Q: The target is a secreted protein from an unclassified Nocardioides, possibly just one domain of it: MKKRLAVVVACCCISLTGCGDDEPAKSGEKPSQTVEPTLTHDEVIKQGDAICAASNEKIDAANDNFINPDEPTEAEFRVAVSDVVIPELTDQIKDLRALKVPADDAATITGMLDAIEEDLAVLERDPLALLQDTTFARANTIAQEYGFLVCGQA

The starting nanobody, numbered sequentially along its chain, is: QVQLVESGGGSVQAGGSLRLSCAASGTLGNLRVVGWFRQAPGKEREGVAALRVSSGKTYYADSVKGRFTVSLDNAKNTVYLQMNSLKPEDTALYYCAASAGWMFVIWDEKRYKYWGQGTQVTVSA

Modelled complex:
């Protein structure tokens, strides 16, 4: 059983001498919040579709491991769902939530991602639910209506 | 938003060859599986050949293995079915089909969301 190496957080790589302001003068400004640019609607689609395409590629690779791809066994299917589909969709949701979506789009994108998460929870309890037409149907509809070309095809 | 148009059907004598083409028009998005199905008169539609776009892996019905070859031209967004050593039993309406979604069972027709209108292949004895 492989353990991932625990990554040591290098909190000490800070140039603590960065406070070499020798001046006793007050140089204090309140720390500004980092302002990250808000994406346009088209950029959300482009970046979101790239995220979904990357997840799809990894999910496709798992399908190629079936002994008989025409007739995967139930056990092979359950393993593909639990070991590949669920982790990749979990990462996909995280990456999509990190997009800086426009305010006008936020409710739609959040609704789509919440719908994916609900069906992901169903898959965690019953991997065979992935074979049903209803699984991800709501999220797929929202994504397609928003304009995604790759997301919304689960 | 994706349209599939088949061409290349026709009549041929047994032992002959035909090449079917399936052109995708419009923006394809990320099609993930492309394939060919056929329906003979009075029979259920059946899978013939399929290709996973990401890996290039191909799948064939047992009845066509060694005689048919599916291929994809990415630059033209066109799927081909080369049909050699044709038999009267190959007579059918041939459909191109595609999925942009996941395909865990390669012949699961309900996962193929895009379908052409079909092209007729008739093989005379």
């Amino acid at each position: 059983m492989k353990k991932r190496l625990a990554v040591v957080v290098a909190c000490c790589c800070i140039s603590l001498t960065g406070c070499g302001d020798d001046e006793p003068a007050k140089s204090g400004e309140k720390p500004s919040q980092t302002v990250e640019p808000t994406l346009t609607h088209d950029e959300v689609i482009k970046q979101g579709d790239a995220i979904c395409a990357a997840s799809n590629e990894k999910i496709d690779a798992a399908n190629d491991n079936f002994i008989n791809p025409d007739e995967p066994t139930e056990a092979e299917f359950r393993v593909a769902v639990s070991d590949v589909v669920i982790p990749e969709l979990t990462d996909q949701i995280k990456d999509l939530r990190a997009l800086k979506v426009p305010a006008d789009d936020a409710a739609t994108i959040t609704g789509m991602l919440d719908a994916i998460e609900e069906d992901l929870a169903v898959l965690e309890r019953d991997p065979l639910a992935l074979l049903q037409d209803t699984t991800f149907a709501r999220a797929n509809t929202i994504a397609q209506e928003y304009g995604f070309l790759v997301c919304g095809q689960a | 938003q994706v349209q599939l148009v088949e061409s290349g059907g026709g009549s041929v004598q047994a032992g002959g060859s035909l090449r079917l083409s399936c052109a995708a028009s419009g923006t394809l998005g990320n099609l993930r599986v492309v394939g060919w199905f056929r329906q003979a008169p009075g029979k259920e539609r059946e899978g013939v050949a399929a290709l996973r776009v990401s890996s290039g892996k191909t799948y064939y019905a047992d009845s066509v293995k060694g005689r048919f070859t599916v291929s994809l031209d990415n630059a033209k967004n066109t799927v081909y079915l080369q049909m050699n050593s044709l038999k009267p039993e190959d007579t059918a309406l041939y459909y191109c089909a595609a999925s942009a979604g996941w395909m865990f069972v390669i012949w699961d027709e309900k996962r193929y969301k895009y379908w052409g209108q079909g092209t007729q292949v008739t093989v005379s004895a």

A: Every structure and binding outcome here comes from computational prediction, not measurement.

Q: Can you tell me whether Asn30→Asp + Trp102→Asn + Phe104→Leu damages the interface?

A: No, binding is predicted to hold. In CDR3, Asn102 keeps tryptophan's hydrogen bond to target Asn56 but gives up most of its hydrophobic contacts. Leu104 stays against target Phe66 and Phe77, trading Ile59, Val85 and Leu130 for Ala62 and Ala80. CDR1's Asp30 has no steady contact. Losses and gains may cancel, and the starting design remains the reference.

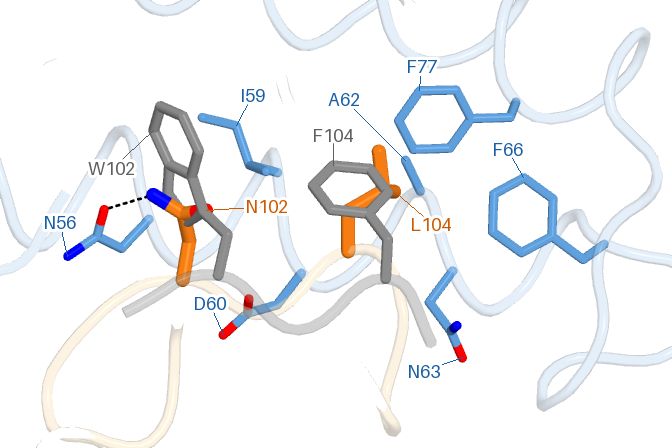
Phe104→Leu and Trp102→Asn near target Asn56, Ile59 and Phe66, with old side chains gray, new ones orange and target residues blue. In every panel, a dashed line is a polar contact in that particular model; the text counts only contacts that most of the models share.

Q: Does Arg32→Lys + Ser55→Asp + Phe104→Trp make the binder less effective?

A: Yes, far less by prediction, with no reliable binding arrangement. Lysine may not reproduce Arg32's salt bridge to target Asp60 and hydrogen bond to the Asn56 backbone. CDR2's Asp55 could repel target Asp64, and tryptophan may overfill Phe104's site.

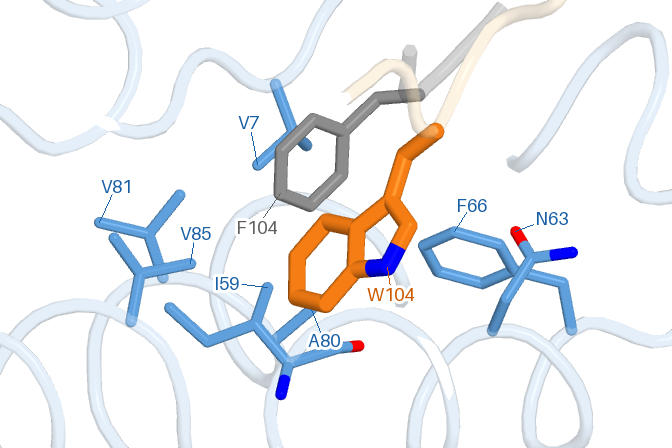
Phe104→Trp with target Ile59, Phe66 and Val85.

Q: With Phe104→Val + Ile106→Thr, does the binder hold on any differently?

A: Yes, its predicted hold is far weaker, and its placement is uncertain. Valine is probably too short for the hydrophobic patch around target Phe66 and Phe77, though threonine also alters a CDR3 residue that lay against target Asp70.

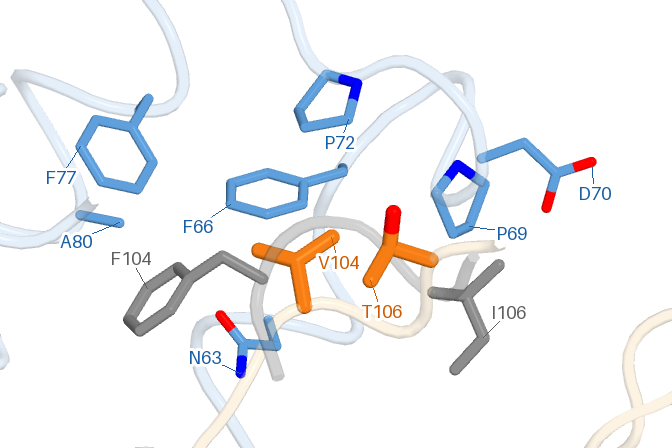
Phe104→Val and Ile106→Thr laid onto the reference's pose, near target Phe66, Asp70 and Phe77.

Q: Does Phe104→Met + Ile106→Tyr + Lys110→Arg make a better binder?

A: No, probably a worse one, the predictions suggest. Met104 packs against only Phe77 and Val85 of the target patch, and Tyr106 moves from target Asp70 to Asn63. CDR3's Arg110 adds a hydrogen bond to the target's Leu131 backbone, which may not offset the thinner packing.

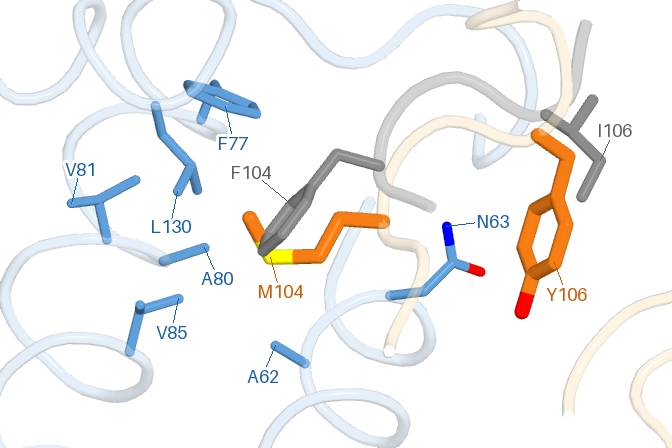
Phe104→Met and Ile106→Tyr near target Asn63, Phe77 and Val85.

Q: Would Arg32→Asn + Phe104→Leu + Lys110→Ser harm the interface?

A: No, it is predicted to benefit binding, and this variant becomes the reference. Asn32 replaces the salt bridge to target Asp60 with a hydrogen bond, while Ser110 loses lysine's contact with target Asp133. Leu104 again settles among target Ala62, Phe66, Phe77 and Ala80, its backbone bonding to Asn63. Binder Ala100 gains backbone hydrogen bonds to target Asn56 and Gln153, and binder Met103 gains one to Asp60. CDR3 may be seated better, though no single substitution can take the credit.

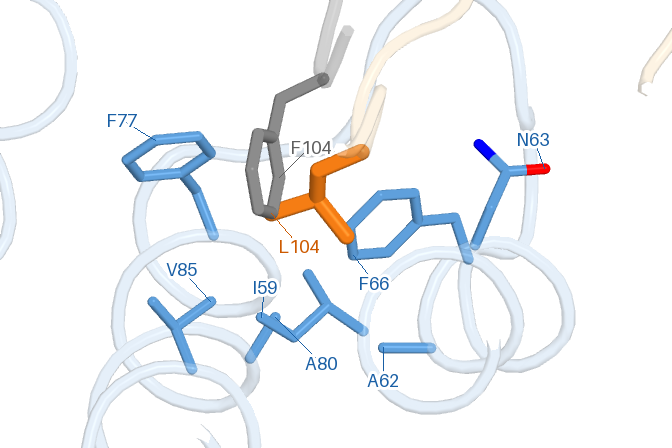
Phe104→Leu among target Ala62, Phe66, Phe77 and Ala80.

Q: Does Tyr59→Leu + Gly101→Ser + Ile106→Leu reduce the binder's effectiveness?

A: Yes, sharply, in a prediction that finds no dependable fit. All three original residues only grazed the target, so their contacts explain little. Gly101, beside target Asn56 and Gln153, may allow a tight fit or a bend in CDR3 that a side chain hinders.

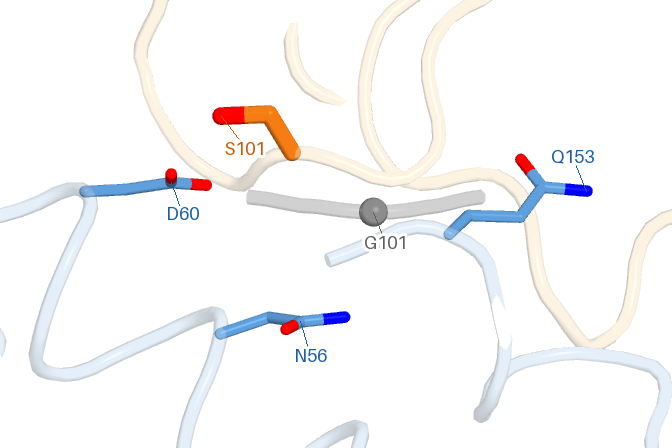
Gly101→Ser laid onto the reference's pose, near target Asn56 and Gln153.

Q: Does swapping in Ser99→Asp + Leu104→Arg change its hold?

A: Yes, the modelled hold is far poorer, with no settled position. Arginine brings a charge to the patch at target Phe66 and Phe77, where burying it is likely costly. Aspartate adds another where CDR3's Ser99 brushed target Gln153.

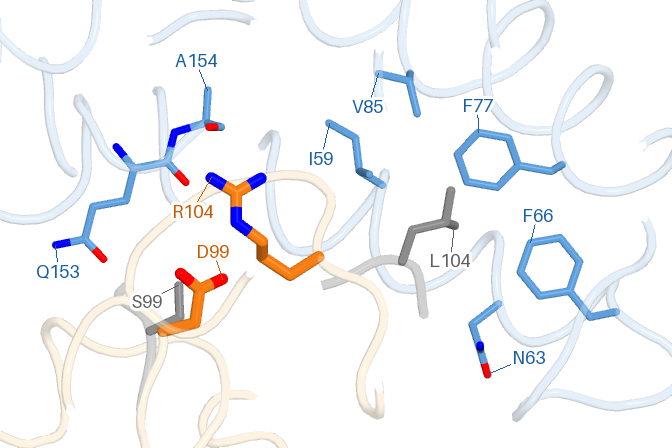
Leu104→Arg and Ser99→Asp laid onto the reference's pose, near target Phe66, Phe77 and Gln153.

Q: Is the binder better with Asn32→Asp + Ser54→Thr + Val105→Gly?

A: No, it is predicted to be much worse, and no convincing complex forms. Asp32 would face target Asp60, turning a hydrogen bond into likely repulsion. Glycine removes the CDR3 side chain resting on target Pro72, while CDR2's Ser54 had hardly any contact to lose.

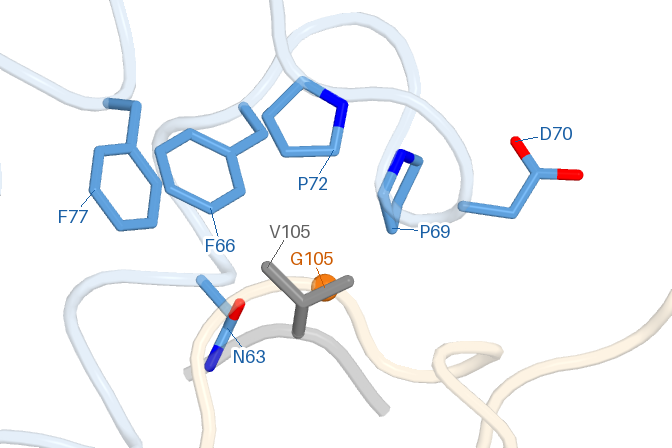
Val105→Gly near target Pro72 and Phe77.

Q: Can you say whether Asn32→Lys + Ala100→His + Gly101→Asn hurts the interface?

A: Yes, predicted binding suffers greatly, leaving the arrangement unclear. Lysine could in principle pair with target Asp60, but both variants carrying it fare badly. The larger side chains at binder 100 and 101 may also disturb the backbone bonds to target Asn56 and Gln153.

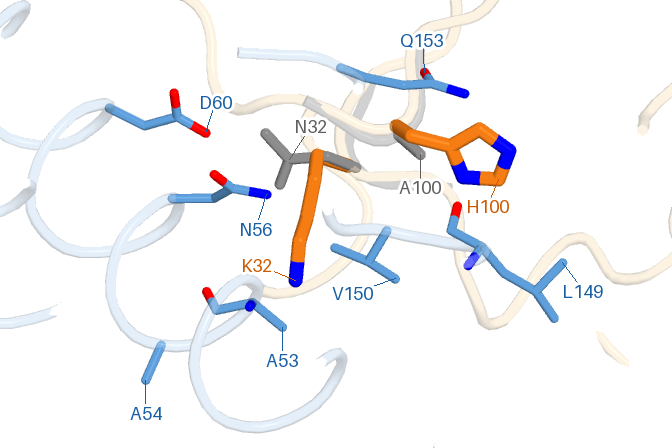
Asn32→Lys and Ala100→His laid onto the reference's pose, near target Asp60 and Gln153.

Q: Is the binder less effective with Leu104→Ala + Trp107→Ser?

A: Yes, far less, and the prediction cannot place it with confidence. Alanine would leave the patch at target Phe66 and Phe77 largely unfilled, and serine removes a CDR3 ring that both packed against and hydrogen-bonded to target Asp70. Either loss could be responsible.

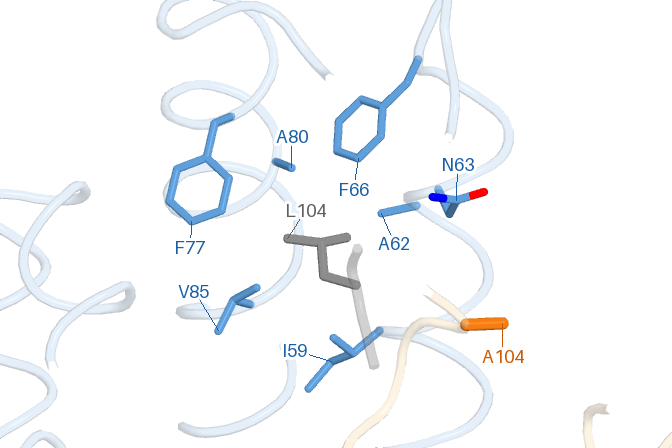
Leu104→Ala laid onto the reference's pose, near target Phe66 and Phe77.

Q: Does Ser99→Thr + Lys113→Phe alter its hold on the target?

A: Yes, it is expected to hold on better, making this the new reference. Thr99 hydrogen-bonds to target Gln153, which serine only brushed, and CDR3's Phe113 packs against that glutamine as lysine did. Threonine's branch may steady its hydroxyl, and the ring may offer a firmer surface. Other hydrogen bonds come and go, so the cause is not isolated.

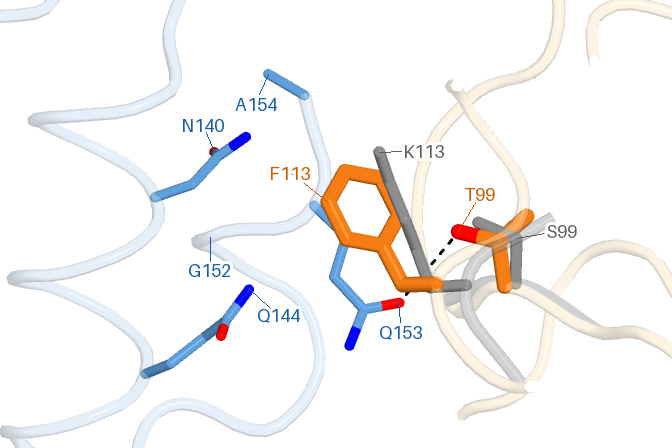
Lys113→Phe and Ser99→Thr near target Asn140 and Gln153.

Q: Does Asn30→Asp + Trp102→Phe + Arg111→Lys improve the binder?

A: Yes, it does in the prediction, and this becomes the reference. Phe102 keeps tryptophan's contacts with target Asn56, Ile59, Leu130 and Ala154, so the smaller ring appears sufficient. CDR3's Lys111 keeps the hydrogen bond to the target's Leu130 backbone, loses the one to Ala154, and packs against both. Asp30 loosens a contact with target Leu149. The gain may come from new packing nearby, with binder Ile106, Ser110 and Phe113 meeting target Asp70, Asp133 and Asn140 respectively.

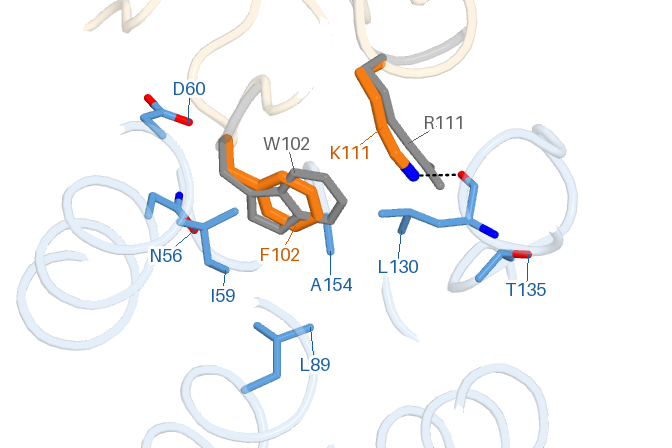
Trp102→Phe and Arg111→Lys near target Ile59, Leu130 and Ala154.

Q: Would Tyr59→Arg + Thr99→Val + Val105→Tyr damage the interface?

A: Yes, predicted binding suffers badly, and the binder shifts. Valine has threonine's shape but no hydroxyl, so the bond to target Gln153 disappears. Tyr105 keeps target Pro72 but loses Phe77, perhaps because it is too bulky. CDR2's Arg59 gains a hydrogen bond to target Asn63, but binder Ile106 and Lys111 lose packing.

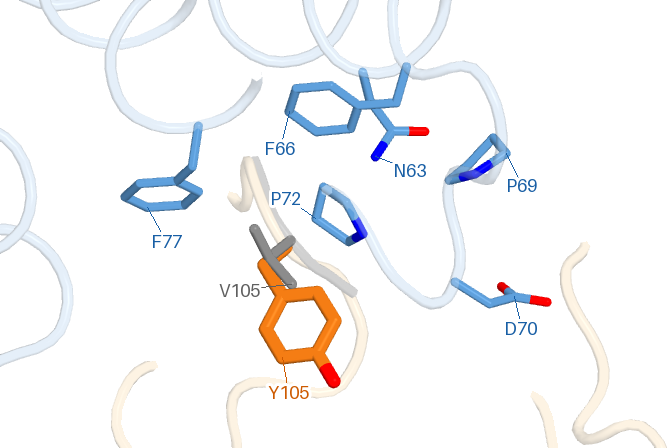
Val105→Tyr near target Pro72 and Phe77.

Q: Does Val33→Ala + Ser54→Lys + Ala100→Tyr make it less effective?

A: No, it is predicted to be about equally effective, so the reference stays. Binder positions 33 and 54 have no steady target contact before or after. Tyr100 keeps alanine's packing on target Leu149 and Val150 and its backbone bond to Gln153, adding packing there while binder Ile106 leaves target Asp70. Position 100 evidently has room for a ring.

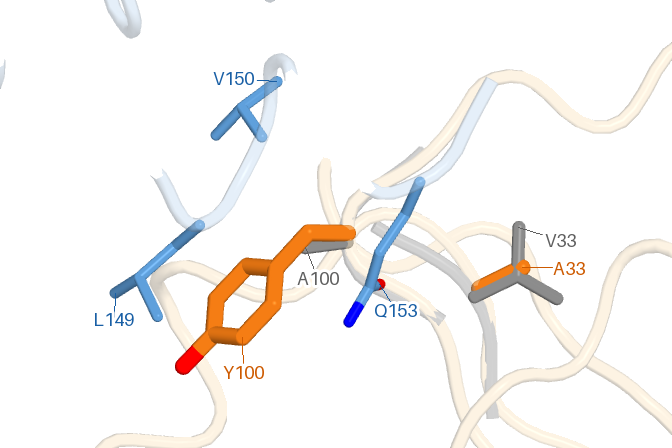
Ala100→Tyr and Val33→Ala, with target Leu149, Val150 and Gln153.

Q: With Gly101→Val + Phe102→Gly + Leu104→Ile, is its hold any different?

A: Yes, it is computed to be far weaker, with no trustworthy placement. Glycine removes the ring against target Ile59 and Leu130, and valine adds bulk beside Asn56 and Gln153. Isoleucine, branching closer to the backbone than leucine, may fit poorly against target Phe66 and Phe77.

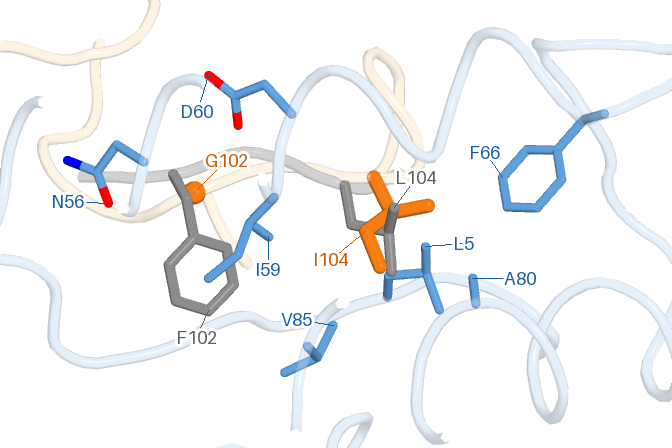
Leu104→Ile and Phe102→Gly near target Ile59, Phe66 and Ala80.

Q: Does Gly101→Met + Phe102→Tyr + Val105→Met give a better binder?

A: No, a far worse one in the model, sitting in a shifted position. Met101 packs against target Gln153 and Ala154, while Tyr102 loses Leu130 and Ala154. Met105 keeps valine's contacts, but binder Leu104 loses target Ala62, Phe66 and Ala80. Added bulk at 101 or the hydroxyl at 102 may push the loop out of place.

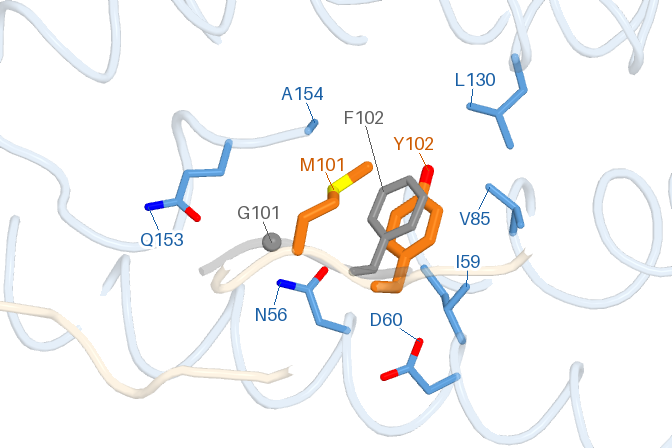
Phe102→Tyr and Gly101→Met near target Ile59, Leu130 and Gln153.

Q: Which design is best overall?

A: The one carrying Asn30→Asp + Arg32→Asn + Ser99→Thr + Trp102→Phe + Phe104→Leu + Lys110→Ser + Arg111→Lys + Lys113→Phe. It is predicted to bind far better than the start, with a confidently modelled interface.

Its sequence is: QVQLVESGGGSVQAGGSLRLSCAASGTLGDLNVVGWFRQAPGKEREGVAALRVSSGKTYYADSVKGRFTVSLDNAKNTVYLQMNSLKPEDTALYYCAATAGFMLVIWDESKYFYWGQGTQVTVSA

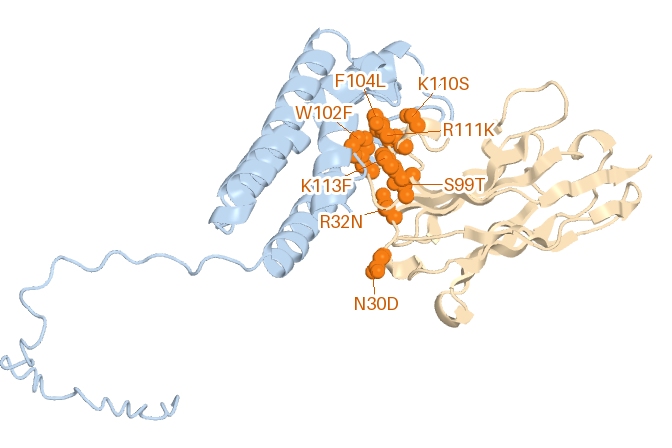
The final complex, with the target pale blue, the binder pale orange and side chains that differ from the start as orange spheres.

Q: What does this target want from a binder?

A: The predictions favor a hydrophobic CDR3 core: leucine at 104 against target Phe66 and Phe77, phenylalanine at 102 against Ile59 and Leu130, and compact valine at 105 against Pro72 and Phe77. Around it they favor hydrogen-bonding side chains, with binder Asn32 meeting target Asp60, Thr99 meeting Gln153, Trp107 meeting Asp70 and Lys111 meeting the Leu130 backbone. Binder Phe113 adds packing on target Asn140 and Gln153, and CDR2's Arg52 and Lys57 form salt bridges with target Asp60 and Asp64.

The predictions disfavor any side chain tried at binder 101, aspartate or lysine at 32, loss of the hydroxyl at 99, and small, charged, beta-branched or very bulky residues at 104. Since every variant combines substitutions, each of these preferences is an inference.